# Designing a nanobody against a DUF5615 protein

The target is a bacterial DUF5615 domain-containing protein.

Target sequence: MIRLYLDEDLSTPLLLGLRARSIDVLSAVEANQLGRSDAEQLAFAAAQGRAICTGNRSDYARLHSEYLAASREHAGIVIASRYRSSVGNQVRALTRLDASLTEEDLRDQIVFLKAWL

Starting nanobody, numbered sequentially: QVQLVESGGGSVQAGGSLRLSCAASGSTSNIAVMGWYRQAPGKQRELVAAILSSGKAYYADFVKGRFTISRDNAKNTVYLQMNSLKPEDTAVYYCKAAQYSDSGGIGWFTYWGQGTQVTVSS

Folding the sequences together gives this model.
């Protein structure tokens, strides 16, 4: 079962919907990480053993390439575009992702939530 | 669907130099990271150097100053210039490439070469 960290760009209804399905999720609000840079958010999620869920594809693709080049690990990056799906669809897609992938599958990986919609 | 072919390995006396090359072929769009790892007998594979498509390079502490990584993005080829070689550098050297793709669910793919032997005699 994957453990998630939602960055500040993702909504409170998504957080609540995931918890209603017993998915282990932490938000940037709850972790007192608001206002932190993308690099700081990824480092925090990695230290927690949590895959970060974010809408910011370009910044996190860049950060991922830097992590790989530096041989630095993270617990995974899930790209969820808020502009292309409802909260309900995002909850269902993340539930399907959790059923399909392990924590090992997500380690040091980027996945696109759209493939699980 | 990326194949990596290393070349340039061999035997050299301590203090000598070697230049390794690794060419990527196949579906080579968006190779974001290329690099070199090494594995000595009985040891774990370890990072030697890596380089982003931007040209930004990263080095392991043990090789800093002696080795230089570079890449030719047009040829999808990475190079490792190894100077001041020591017997401790004896290992199989592996090329690694990491490819970004946003067309499916999985966004990152890693490929390894077959390895090339470097032997440094005292």
């Amino acid at each position: 079962m994957i453990r998630l960290y939602l960055d500040e760009d993702l909504s409170t209804p998504l957080l609540l919907g995931l918890r209603a399905r017993s998915i282990d999720v932490l938000s940037a609000v709850e972790a007192n990480q608001l206002g932190r840079s993308d690099a700081e958010q990824l480092a925090f999620a990695a230290a927690q053993g949590r895959a970060i869920c974010t809408g910011n594809r370009s910044d996190y693709a860049r950060l991922h390439s830097e992590y790989l080049a530096a041989s630095r690990e993270h617990a995974g990056i899930v790209i969820a575009s808020r502009y292309r799906s409802s909260v309900g669809n995002q909850v269902r897609a993340l539930t399907r992702l959790d059923a399909s992938l392990t924590e090992e599958d997500l380690r040091d990986q980027i996945v696109f939530l759209k493939a699980w919609l | 669907q990326v194949q990596l072919v290393e070349s340039g390995g061999g035997s050299v006396q301590a203090g000598g130099s070697l230049r390794l090359s690794c060419a990527a072929s196949g579906s080579t769009s968006n190779i974001a990271v290329m690099g070199w790892y090494r594995q000595a007998p009985g040891k774990q594979r370890e990072l030697v150097a890596a380089i982003l498509s931007s040209g930004k390079a990263y080095y392991a502490d043990f090789v800093k100053g002696r080795f230089t990584i570079s890449r030719d993005n047009a040829k999808n080829t990475v190079y490792l210039q190894m100077n001041s070689l020591k017997p401790e550098d004896t290992a199989v050297y592996y090329c690694k490439a990491a490819q970004y793709s946003d067309s499916g669910g999985i966004g990152w793919f890693t490929y390894w070469g077959q390895g090339t032997q470097v032997t440094v005699s005292s």

All structures and binding effects described here were computed, and none was measured.

## CDR3 and CDR2

The first mutant combined D102G and G107L, and predicted binding was much weaker. In the parent, Asp102 formed a salt bridge with the target's Arg57, while Gly107 hydrogen-bonded backbone to backbone with the target's Ile110. The mutant could not be placed reliably, so either the lost charge or the added bulk could have been responsible.

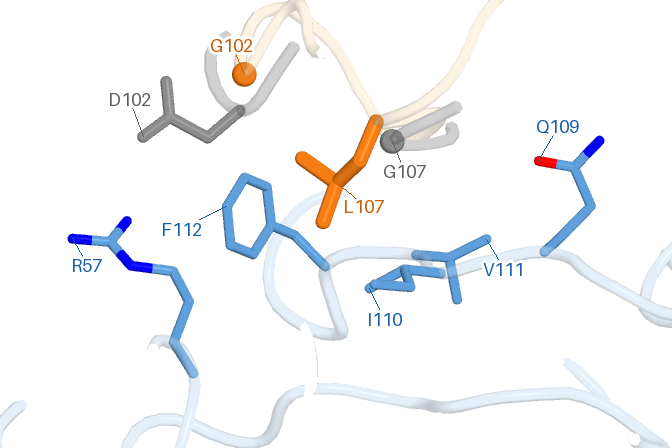
G107L and D102G near target Arg57 and Gln109 to Phe112, with old side chains gray, new ones orange and target residues blue. These views use one predicted model apiece and draw its polar contacts as dashes; the description keeps to bonds found in a majority of the models.

With S54D and D102E, predicted affinity rose. Ser54 had no lasting partner, whereas Asp54 formed a salt bridge with the target's Arg62. The longer Glu102 kept the bridge to target Arg57 and lay against both that arginine and Phe112. Either acid may have helped, and this mutant became the parent.

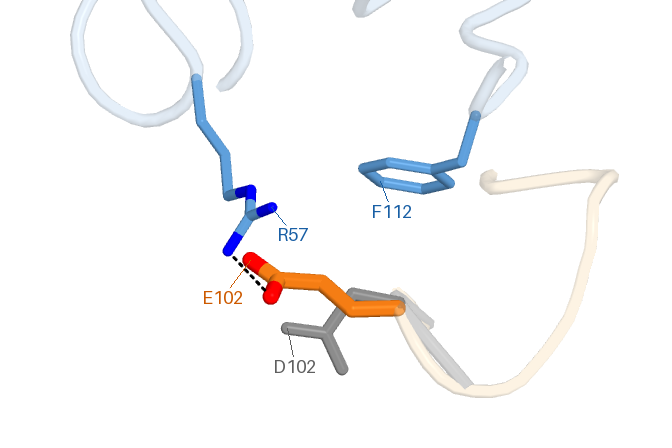
D102E beside target Arg57 and Phe112.

A98G ranked better and was also carried forward. Ala98 had only grazed the target's Leu68, Gly98 made no persistent contact, and the binder's Trp108 lost a hydrogen bond to target His64. These contacts do not explain the gain.

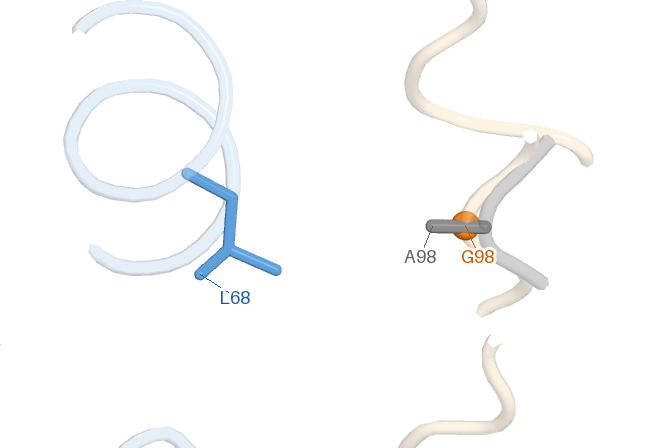
A98G near target Leu68.

## Around the target's helix and strand

Predicted affinity fell with V33H and Y58I, so the parent was kept. Val33 had rested against target Ser65, and His33 added hydrogen bonds there while reaching Leu68 and Ala69. However, Ile58 only skimmed the helix where Tyr58's ring had covered target Ala69 and Ala70, and the binder's Gly105 lost its backbone bond to target Phe112. Those losses may have outweighed the new contacts.

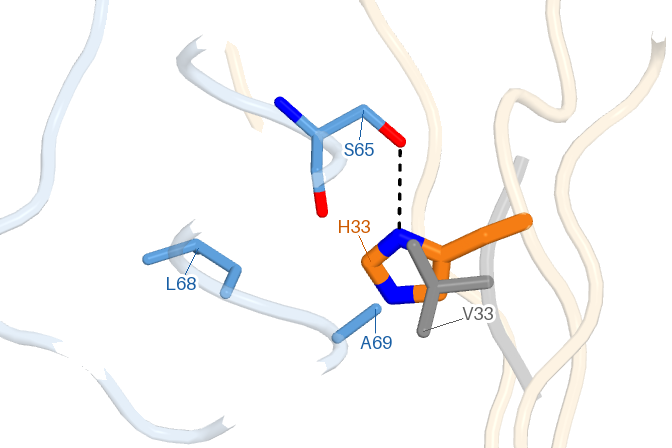
V33H with target Ser65, Leu68 and Ala69.

Pairing E102D with G107R ranked far worse and gave no dependable model of the complex. Aspartate at 102 had already bridged to target Arg57 in the starting design. Suspicion therefore fell mainly on Arg107, a long side chain where the binder's backbone met target Ile110.

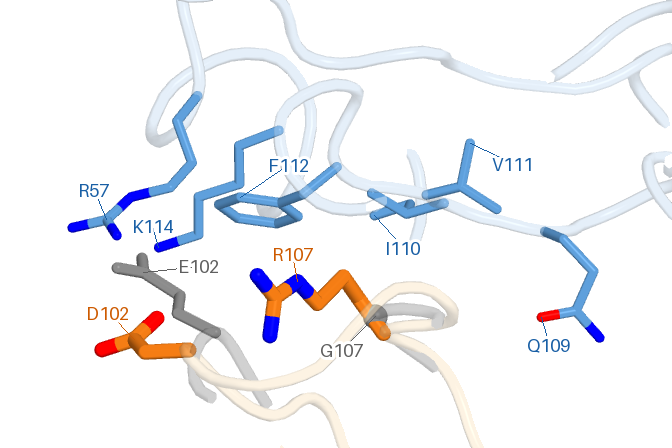
G107R and E102D near target Arg57, Gln109 to Phe112 and Lys114.

A32D and L52I together made predicted binding stronger. Ala32 had brushed the target's Ser65, and Asp32 hydrogen-bonded to it. Ile52, branched closer to the backbone than leucine, kept the contacts with target Arg62 and Ser65 and added Glu66 and Ala69. In the binder's framework, Tyr37 gained a hydrogen bond to target Ser71, and Leu47 reached target Ala70. The pair shared the credit and formed the new parent.

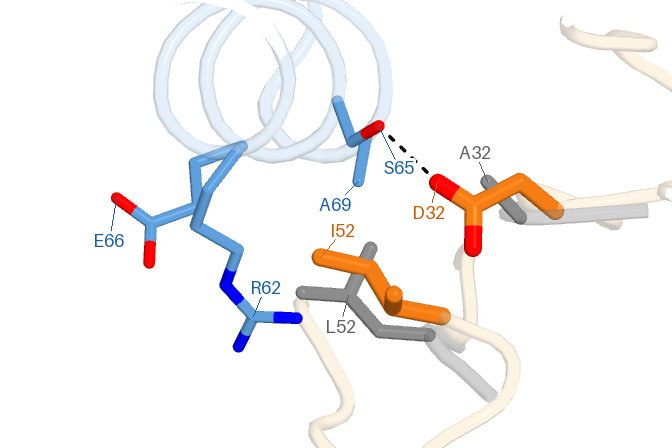
L52I and A32D with target Arg62, Ser65, Glu66 and Ala69.

## Charged contacts and position 52

K56I with E102N sharply decreased predicted affinity. Lys56 had sat near the like charge of target Arg62, but also formed a salt bridge with target Glu66, which isoleucine could not replace. Neutral Asn102 still touched target Phe112 but lost the bridge to Arg57 and a backbone hydrogen bond to Lys114. The missing charge pairs probably cost more than any relief from repulsion.

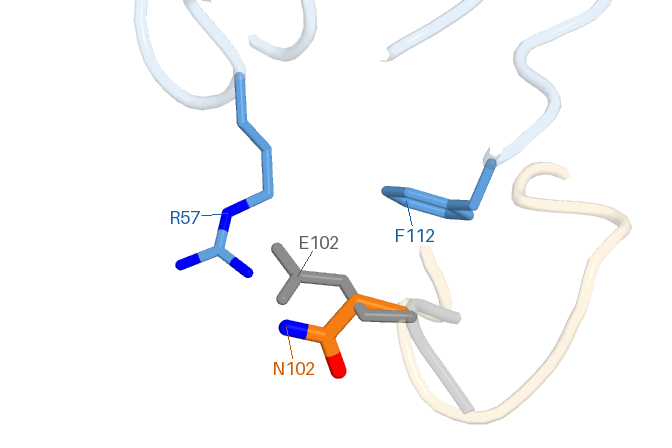
E102N beside target Arg57 and Phe112.

The mutant carrying I52Y and E102D ranked far below the parent, and its binding mode was uncertain. Ile52 had fitted against the target helix from Arg62 to Ala69, where a tyrosine ring may have been too large. The shorter acid at 102 could also have contributed.

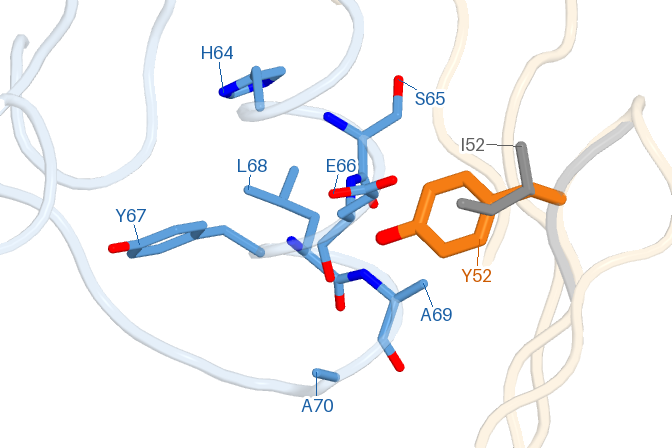
I52Y overlaid on the parent's pose, with target His64 to Ala70.

Predicted binding became much weaker with D32A and D54E. Returning to alanine removed the hydrogen bond to target Ser65. Glu54 still touched target Arg62 but no longer formed a salt bridge, suggesting that side-chain length mattered as well as charge. The binder's Leu47 and Ile52 also lost contact with target Ala70 and Ala69, respectively.

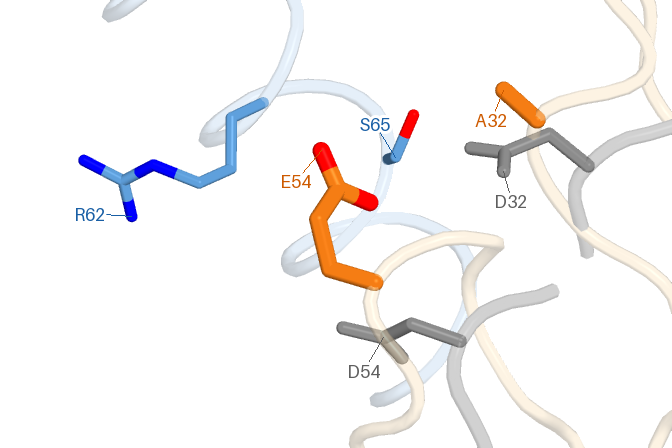
D54E and D32A near target Arg62 and Ser65.

## CDR3 along the strand, with CDR1 and CDR2

G107D alone caused a steep fall in predicted affinity. Gly107's backbone bond with target Ile110 gave way to a complex that could not be modelled with confidence. Leucine, arginine and aspartate here had all accompanied that result despite their different chemistry, suggesting that the site needs glycine's small size or backbone freedom.

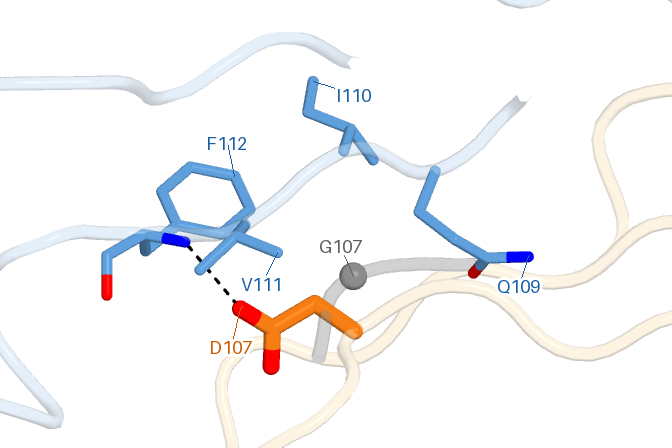
G107D beside target Gln109 to Phe112.

Y100N ranked far worse too. Tyr100 had lain against the target's Ala61, Ile110 and Phe112, a nonpolar patch spanning helix and strand. The small, polar Asn100 held no stable contact, so the likely cost was leaving that patch uncovered.

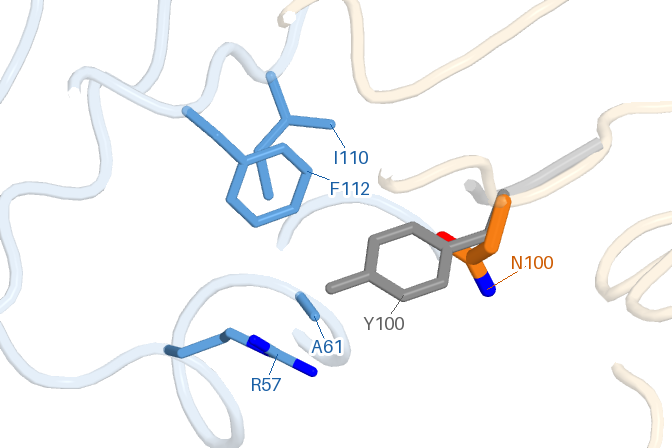
Y100N with target Arg57, Ala61, Ile110 and Phe112.

For I52F with G105D, predicted binding was far weaker, and no reliable arrangement emerged. Phe52 put another ring where isoleucine had fitted the target helix. Asp105 replaced a glycine whose backbone had bonded to that of target Phe112. Crowding at either site was plausible.

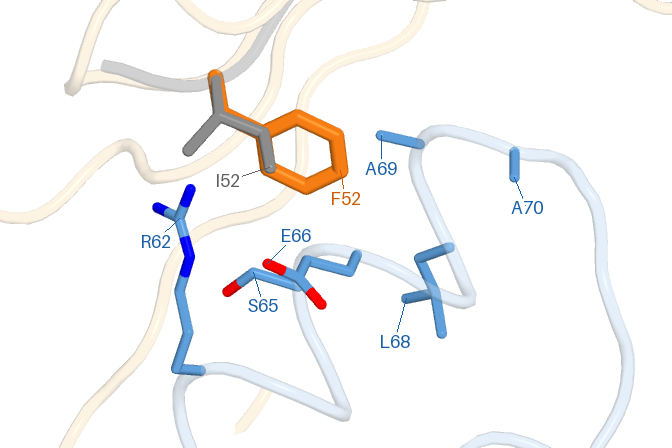
I52F overlaid on the parent's pose, with target Arg62, Ser65, Glu66 and Leu68 to Ala70.

Combining Y100D and E102P greatly decreased predicted affinity and left the docking unresolved. Aspartate put a charge where tyrosine had covered the nonpolar patch. Proline removed the acid that paired with target Arg57 and restricted a backbone that had bonded to target Lys114.

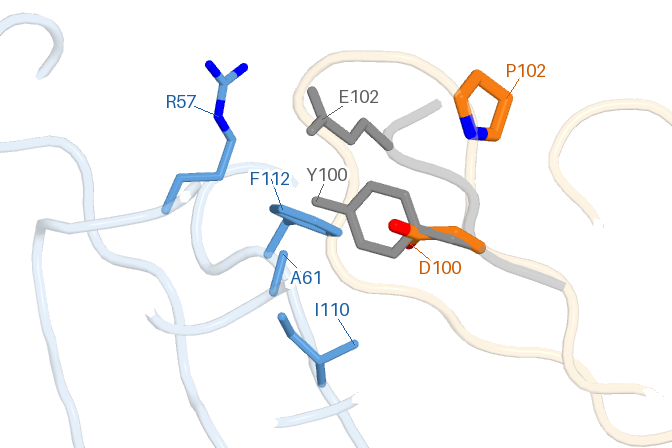
Y100D and E102P overlaid on the parent's pose, near target Arg57, Ala61, Ile110 and Phe112.

V33A plus E102L ranked much worse, again without a trustworthy complex. Alanine shortened a side chain that had touched target Ser65 and Ala69. Leucine might have suited the target's Phe112, but offered no charge for Arg57.

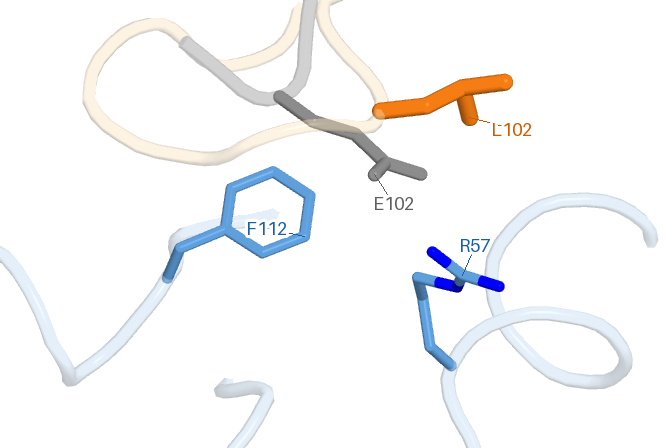
E102L overlaid on the parent's pose, beside target Arg57 and Phe112.

When V33A was paired with I106R, predicted affinity also fell steeply. Ile106 had made only glancing contacts with target Leu101 and Gln109 to Val111, and Arg106 settled against Gln109. Ala33 lost valine's hold on the helix, and the binder's Tyr37, Leu47 and Ile52 lost contacts there or just beyond. A loosened helix interface may explain the result, though neither substitution was tested alone.

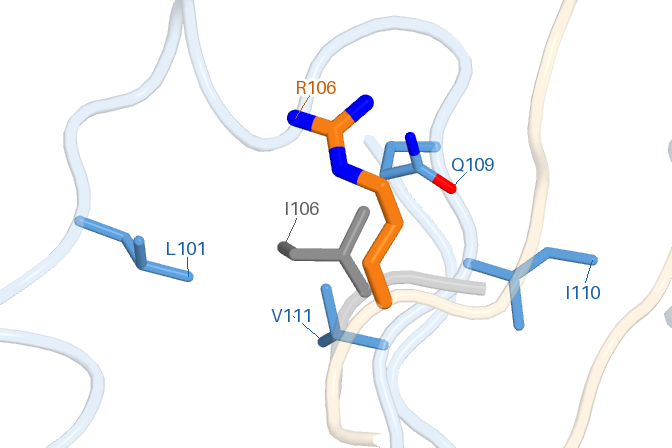
I106R with target Leu101 and Gln109 to Val111.

Y100I made predicted binding much weaker. Isoleucine only brushed the target's Arg57, Ala61 and Ile110, and missed Phe112, which tyrosine had reached. Together with the asparagine result, this suggested that the patch needs a broad ring and that hydrophobicity alone is insufficient.

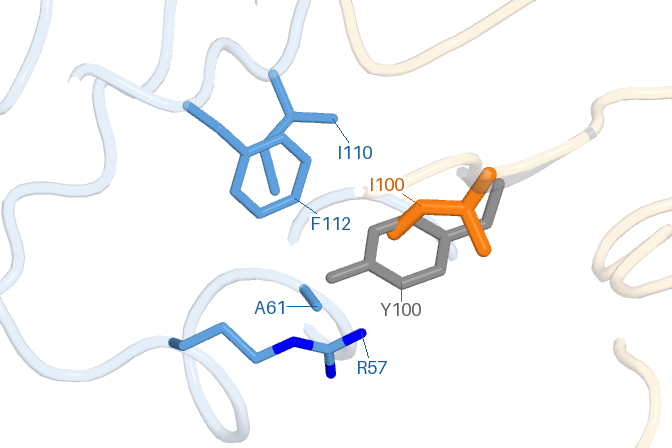
Y100I with target Arg57, Ala61, Ile110 and Phe112.

I106Q and W108Y together ranked far lower, with no convincing placement on the target. Trp108 had covered target His64, Ser65 and Leu68 while its backbone bonded to Gln109. Tyrosine's smaller ring may have filled that space poorly, although the polar Gln106 could have shared the blame.

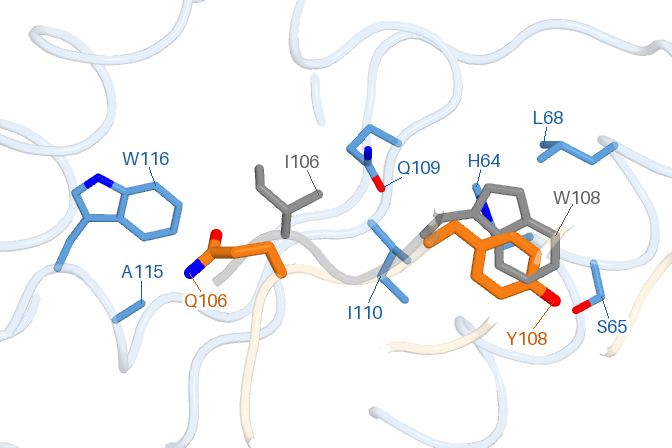
W108Y and I106Q overlaid on the parent's pose, with target His64, Ser65, Leu68, Gln109, Ile110, Ala115 and Trp116.

With I52Q, predicted affinity was essentially unchanged, and the parent was retained. Gln52 kept isoleucine's contacts with target Glu66 and Ala69, lost the one with Arg62, and hydrogen-bonded to Ser65. That bond may have offset losses elsewhere, including the binder's Asp54 salt bridge and Tyr37 hydrogen bond. Position 52 apparently tolerated a slender polar side chain.

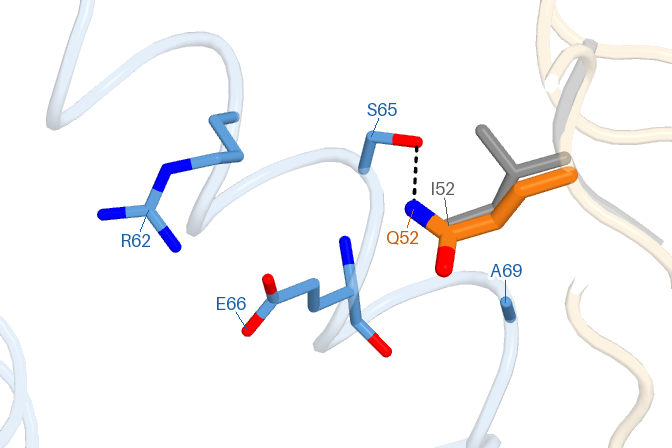
I52Q with target Arg62, Ser65, Glu66 and Ala69.

## What the target wants

The best design carried A32D, L52I, S54D, A98G and D102E. It ranked far better than the starting nanobody, with a confidently predicted interface.

Final sequence: QVQLVESGGGSVQAGGSLRLSCAASGSTSNIDVMGWYRQAPGKQRELVAAIISDGKAYYADFVKGRFTISRDNAKNTVYLQMNSLKPEDTAVYYCKAGQYSESGGIGWFTYWGQGTQVTVSS

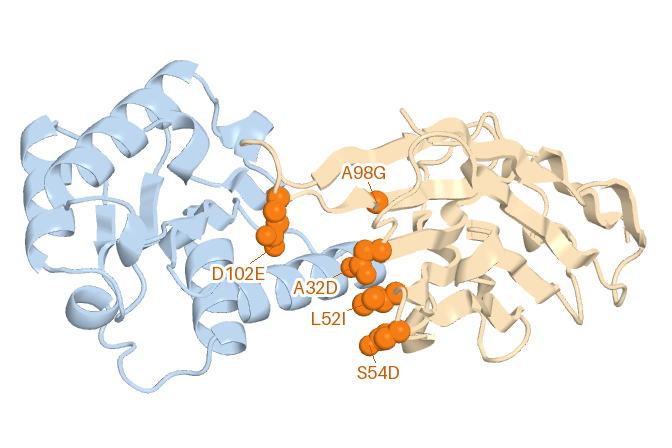
The final complex, with the target pale blue, the binder pale orange and side chains that differ from the start as orange spheres.

The predictions favor a CDR3 that runs close along the target strand, with Gly105 and Gly107 bonding to the backbone of target Phe112 and Ile110. They also favor large aromatics: Tyr100 over target Ala61, Ile110 and Phe112, and Trp108 against target His64, Ser65 and Leu68. The evidence is clearest for Gly107 and Tyr100, which were changed alone. Glycine was also preferred to alanine at binder position 98, for unclear reasons.

Along the helix, the models favor Val33, isoleucine or glutamine at 52, and Tyr58 on the binder, with Asp32 bonding to target Ser65. They also favor complementary charges: binder Glu102 with target Arg57, Asp54 with Arg62, and Lys56 with Glu66.

The clearest things to avoid are replacing Gly107 and removing the ring at 100. Paired substitutions also argue, less directly, against rings at 52, an uncharged residue at 102, and smaller side chains at 33 or 108.